# Varying a two-helix minibinder against cystatin-B

The target is cystatin-B from Percomorphaceae, a member of the cystatin family of cysteine protease inhibitors.

Target sequence: MPLCGGLGESANADDDIQKICDSMKPHAEEKTGKSFAVFTAKTYKTQLVSGTNYFIKVHVGEEEHLHIRVYKKLQCNGGEIELTSLQENKSHHDPIVYF

Starting design, a 76-residue minibinder: GHLSREERERLIRQYQQELVLMHIQLAIMIAAEIRFLRERKPGEPKYRENLQEIKDLFREAKRRIARKKRKLAALQ

Every structure and outcome described here comes from computational prediction of the binding interface, with nothing measured experimentally.

On the binder's first helix, Leu21 rests against target Leu3 and Gly5, Met29 against Leu48 and Val49, and Phe36 against Cys76. Arg40, in the binder's connecting loop, hydrogen-bonds to the backbone of that cysteine. On the second helix, Asn50, Glu53 and Ile54 line the target's Leu74–Cys76 loop, and Leu57 meets target Gly51 and Leu74. Binder Glu60 and Arg64 lie against the target strand carrying Leu48, and binder Lys71 forms a salt bridge with target Glu9.

Each trial mutates the parent sequence, meaning the best design so far, and is compared with it.

1. Mutating Asn50 to Val is predicted to destabilize the complex. The asparagine sits against target Gln75 and Cys76, whereas the valine variant cannot be placed reliably on the target. A polar side chain may suit this loop better, and valine's branching near the backbone is generally unfavorable in a helix. Asn50 stays.

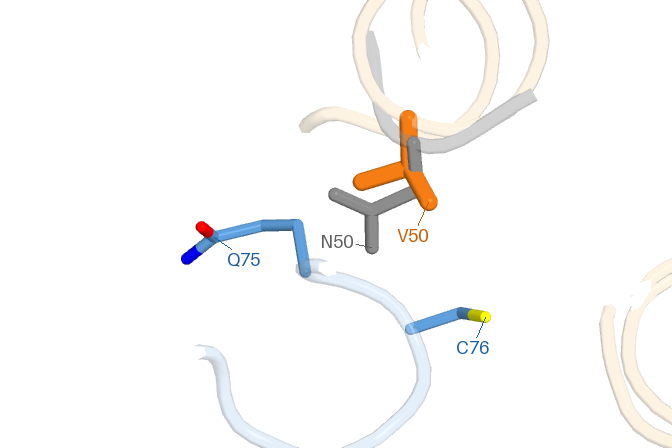
Asn50 to Val beside target Gln75 and Cys76, with the old side chain in gray, the new one in orange and target residues in blue. Dashes in these pictures mark polar contacts in a single prediction; the text goes by what most predictions agree on, which may be fewer bonds.

2. With Arg64 to Asp, predicted affinity is lower. Arginine hydrogen-bonds to both the backbone and side chain of target Thr46 while leaning on Leu48. The variant's position is uncertain, but a short, negative aspartate is unlikely to replace a long hydrogen-bond donor. The mutation is dropped.

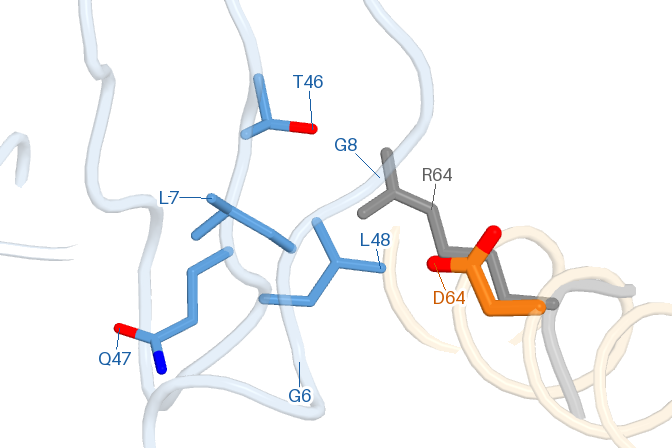
Arg64 to Asp, overlaid on the earlier design's pose, with target Gly6 to Gly8 and Thr46 to Leu48.

3. Changing Arg64 to Tyr is predicted to be harmful. No dependable arrangement emerges for this complex either. Tyrosine offers bulk and a hydroxyl, so the two results suggest that size alone cannot match arginine's flexible reach and multiple donors beside target Thr46. Arg64 is kept.

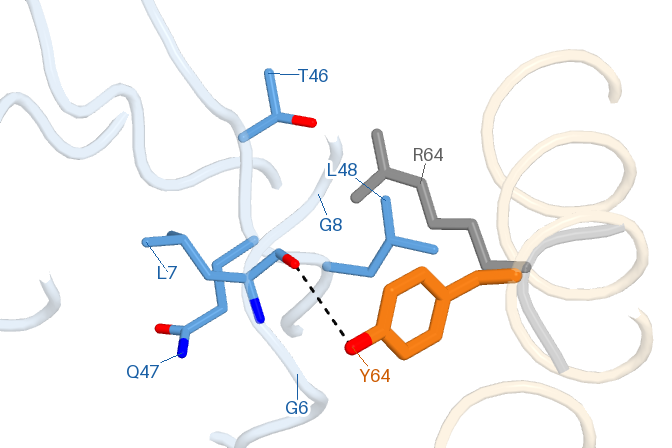
Arg64 to Tyr, shown with target Gly6 to Gly8 and Thr46 to Leu48.

4. Leu57 to Met leaves predicted affinity about the same. Leucine contacts target Gly51 and Leu74, and methionine could plausibly supply similar hydrophobic bulk, although the model is too uncertain to show where it lies. The parent sequence is unchanged.

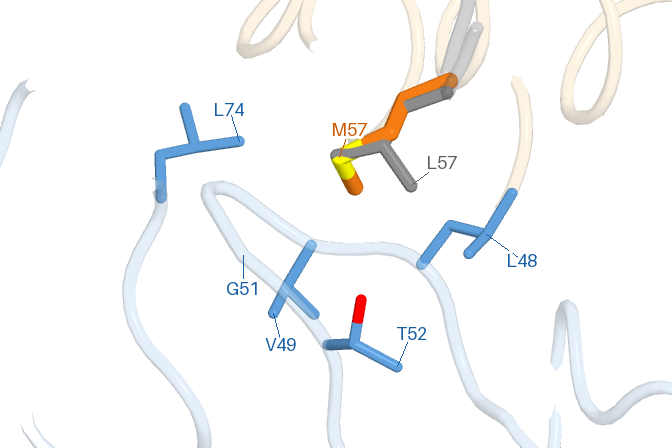
Leu57 to Met among target Leu48, Val49, Gly51, Thr52 and Leu74.

5. The mutation Arg67 to Met is predicted to be harmless. Arginine only grazes target Glu9, and methionine finds no consistent partner, so there seems to be little to lose or gain. Arg67 remains.

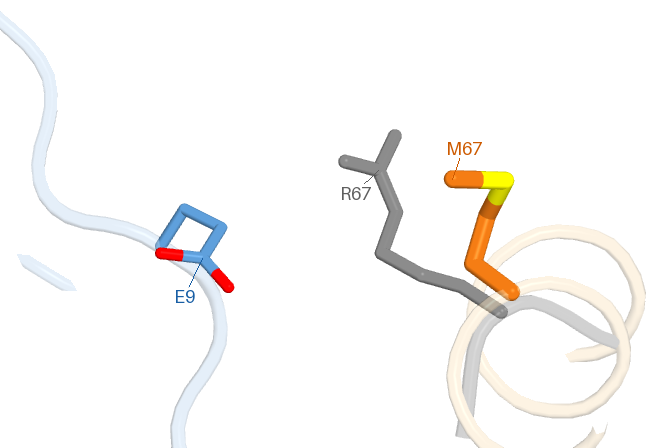
Arg67 to Met near target Glu9.

6. Ile54 to Leu makes little difference to the predicted stability of the complex. Both isomers lie against target Leu74, suggesting that either hydrophobic shape serves. Nearby, binder Leu57 loses its contacts with target Gly51 and Leu74 at no evident net cost. The parent sequence keeps isoleucine.

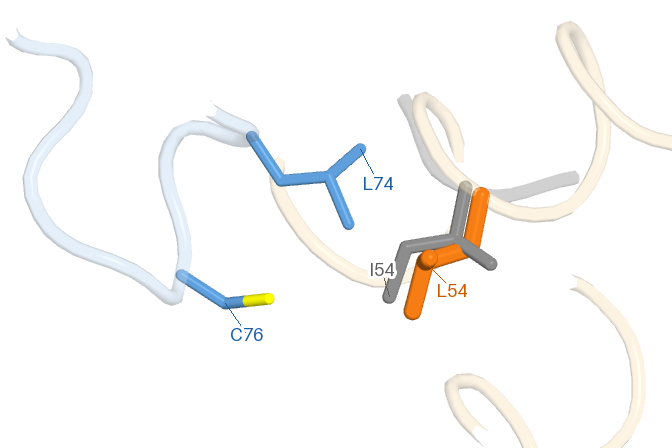
Ile54 to Leu beside target Leu74 and Cys76.

7. Mutating Leu21 to Gln is predicted to stabilize the complex. Leucine touches target Leu3 and Gly5, and glutamine retains only Leu3. Elsewhere, binder Met22 gains a contact with target Gly6, and binder Leu57 trades target Leu74 for Leu48. The benefit may therefore come from a small resettling of the interface more than from glutamine's own contacts. This variant becomes the parent sequence.

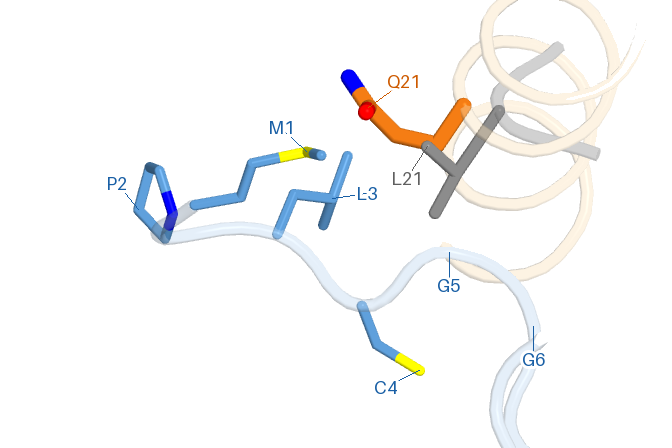
Leu21 to Gln alongside the target's N-terminal residues, Met1 through Gly6.

8. When Leu57 to Met is combined with Glu60 to Leu, predicted affinity is far lower. In the parent sequence both positions contact target Leu48, and Leu57 also meets Gly51. The double mutant has no trustworthy placement. Met57 was tolerated in trial 4, which casts suspicion on Leu60 or the combination, but that trial used a different parent sequence and Leu60 is not tested alone. Neither mutation is kept.

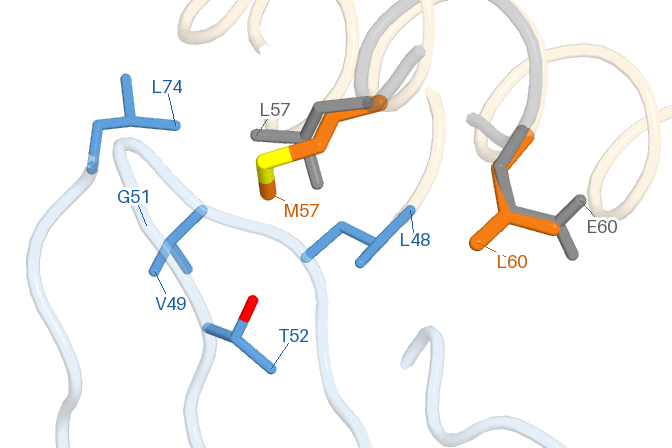
Leu57 to Met and Glu60 to Leu, with target Leu48, Val49, Gly51, Thr52 and Leu74.

9. Ile28 to Asp is predicted to be helpful. Both side chains merely brush target Ser50, so the contacts do not explain the gain. One possibility is that a charged group suits this edge of the interface, where water is likely to reach, better than a hydrophobic one. Asp28 joins Gln21 in the parent sequence.

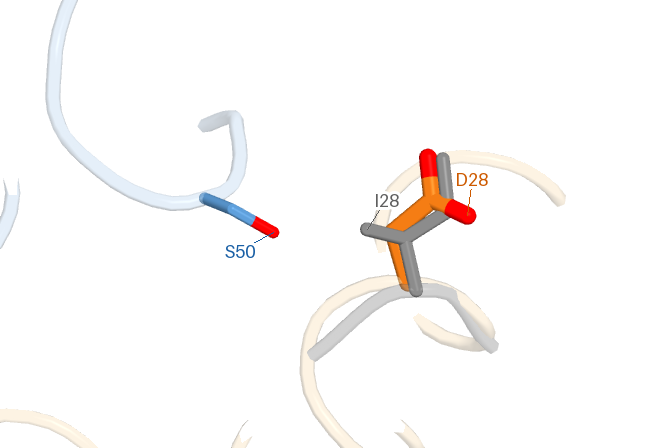
Ile28 to Asp near target Ser50.

10. Changing Glu60 to Met is predicted to destabilize the complex. Methionine preserves glutamate's contact with target Leu48, and binder Gln25 gains a hydrogen bond to the backbone of target Gly5, but binder Leu57 loses its contact with Leu48. Together with trial 8, this suggests that a hydrophobic residue at position 60 may disturb the neighboring packing, even though it faces a leucine. Glu60 stays.

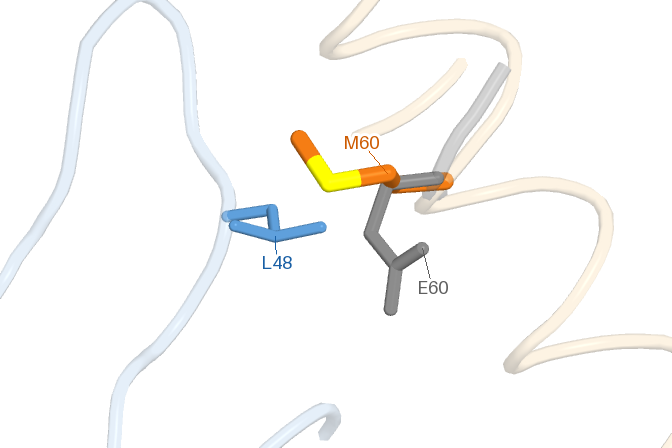
Glu60 to Met beside target Leu48.

11. Leu57 to Ala is predicted to be very harmful. Leucine now nestles against target Leu48, Ser50 and Gly51, and the alanine variant cannot be positioned with confidence. Since methionine was tolerated on its own earlier, the likely problem is lost volume: a methyl group cannot fill the same space. Leu57 is retained.

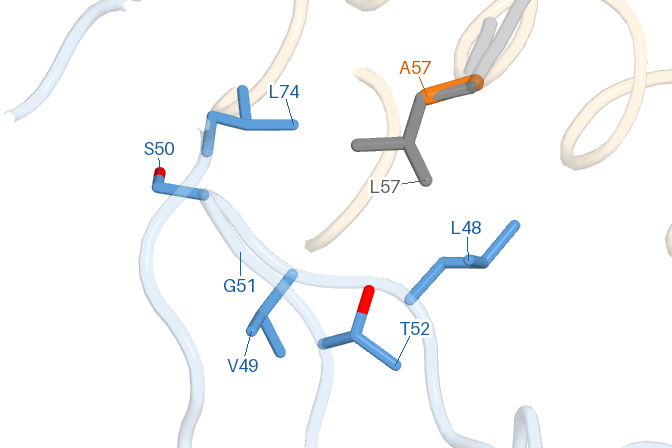
Leu57 to Ala, shown with target Leu48 through Thr52 and Leu74.

12. With Gln21 to Ile, predicted affinity is essentially unchanged. Glutamine at this stage only skims target Leu3 and Cys4, while isoleucine presses against both and Gly5. Fuller contact thus brings no clear advantage, and the tolerance of isoleucine argues against reading trial 7 as a simple need for polarity. Gln21 remains.

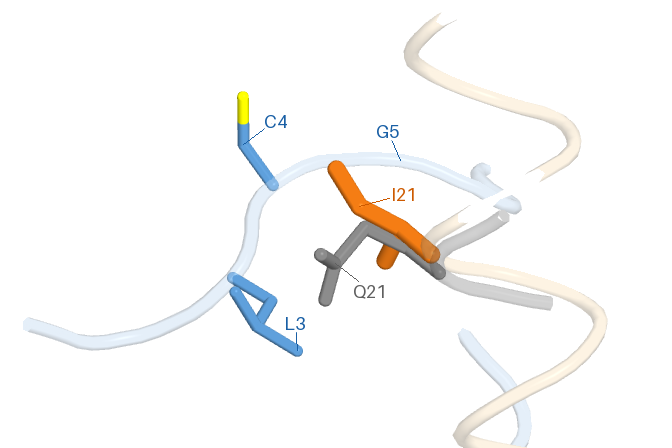
Gln21 to Ile beside target Leu3, Cys4 and Gly5.

13. Mutating Arg67 to Ile is predicted to be neutral. Arginine's faint contact with target Glu9 disappears, as does the salt bridge from binder Lys71 to that residue, while binder Met22 picks up target Gly5. These changes may offset one another, or each may matter little. The mutation is not carried forward.

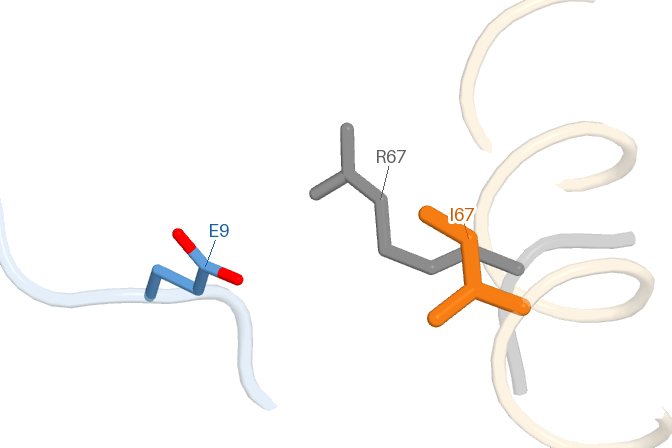
Arg67 to Ile near target Glu9.

14. Together, Gln25 to Asn and Met29 to Ile are predicted to stabilize the complex greatly. Both positions contact target Val49 before and after. Position 29 gives up target Leu48, and binder Glu18 gains a contact with target Gly6. Shorter side chains may let the first helix settle more snugly around Val49, but the contacts only partly explain so large an effect, and neither mutation can be credited alone. Both enter the parent sequence.

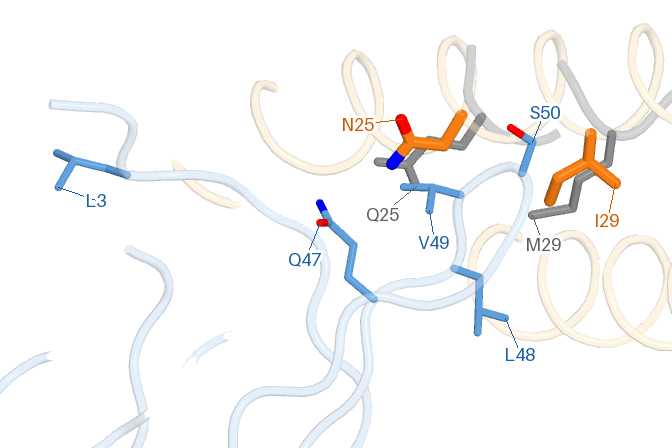
Gln25 to Asn and Met29 to Ile, with target Leu3 and Gln47 through Ser50.

15. Arg67 to His is predicted to be harmless. In the current parent sequence, Arg67 and Lys71 both form salt bridges with target Glu9. Histidine hardly reaches that glutamate and the Lys71 bridge also goes, suggesting that these peripheral charge pairs contribute little. Arg67 is kept.

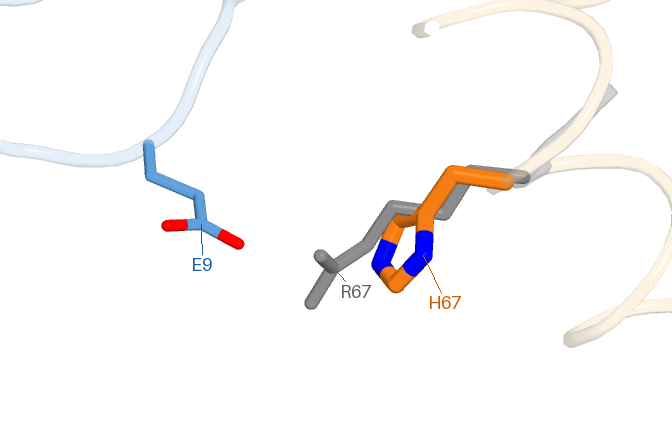
Arg67 to His near target Glu9.

16. After Gln14 to Leu, predicted affinity stays about level. Glutamine, on the first helix, has no regular contact with the target, whereas leucine reaches target Cys4. As in trial 12, extra hydrophobic contact with the target's N-terminal segment appears to add little. Gln14 stays.

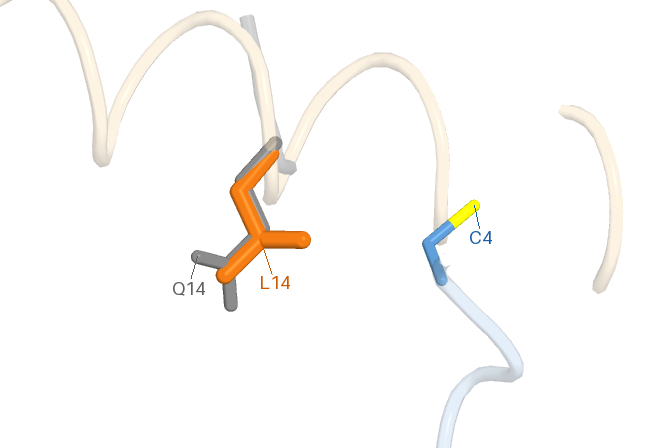
Gln14 to Leu beside target Cys4.

The best design overall is the variant from trial 14, which carries Leu21 to Gln, Gln25 to Asn, Ile28 to Asp and Met29 to Ile. Its predicted affinity is far higher than that of the starting design, and its interface is modelled with confidence.

Final sequence: GHLSREERERLIRQYQQELVQMHINLADIIAAEIRFLRERKPGEPKYRENLQEIKDLFREAKRRIARKKRKLAALQ

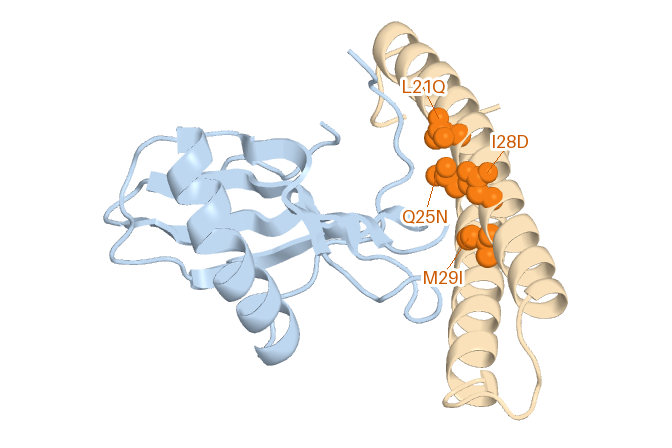
The whole final complex, with the target in pale blue, the binder in pale orange and the side chains that differ from the start as orange spheres.

The predictions favor a binder that fits closely around target Thr46 to Gly51. On the second helix, that means a sizeable hydrophobic residue such as leucine at 57, glutamate at 60 beside target Leu48, and arginine at 64 to hydrogen-bond with target Thr46. On the first helix, they favor the compact pair Asn25 and Ile29 against target Val49, aspartate at 28, and glutamine or isoleucine at 21.

At the target's Leu74–Cys76 loop, asparagine is preferred to valine at binder position 50, and either isoleucine or leucine serves at 54. Binder Phe36, Arg40 and Glu53 also hold this loop in the models, though their importance is untested. Position 67 tolerates varied side chains, and added packing near target Cys4 earns little. The changes to avoid, by these predictions, are shrinking Leu57 to alanine, making Glu60 hydrophobic, placing valine at 50 and giving up Arg64.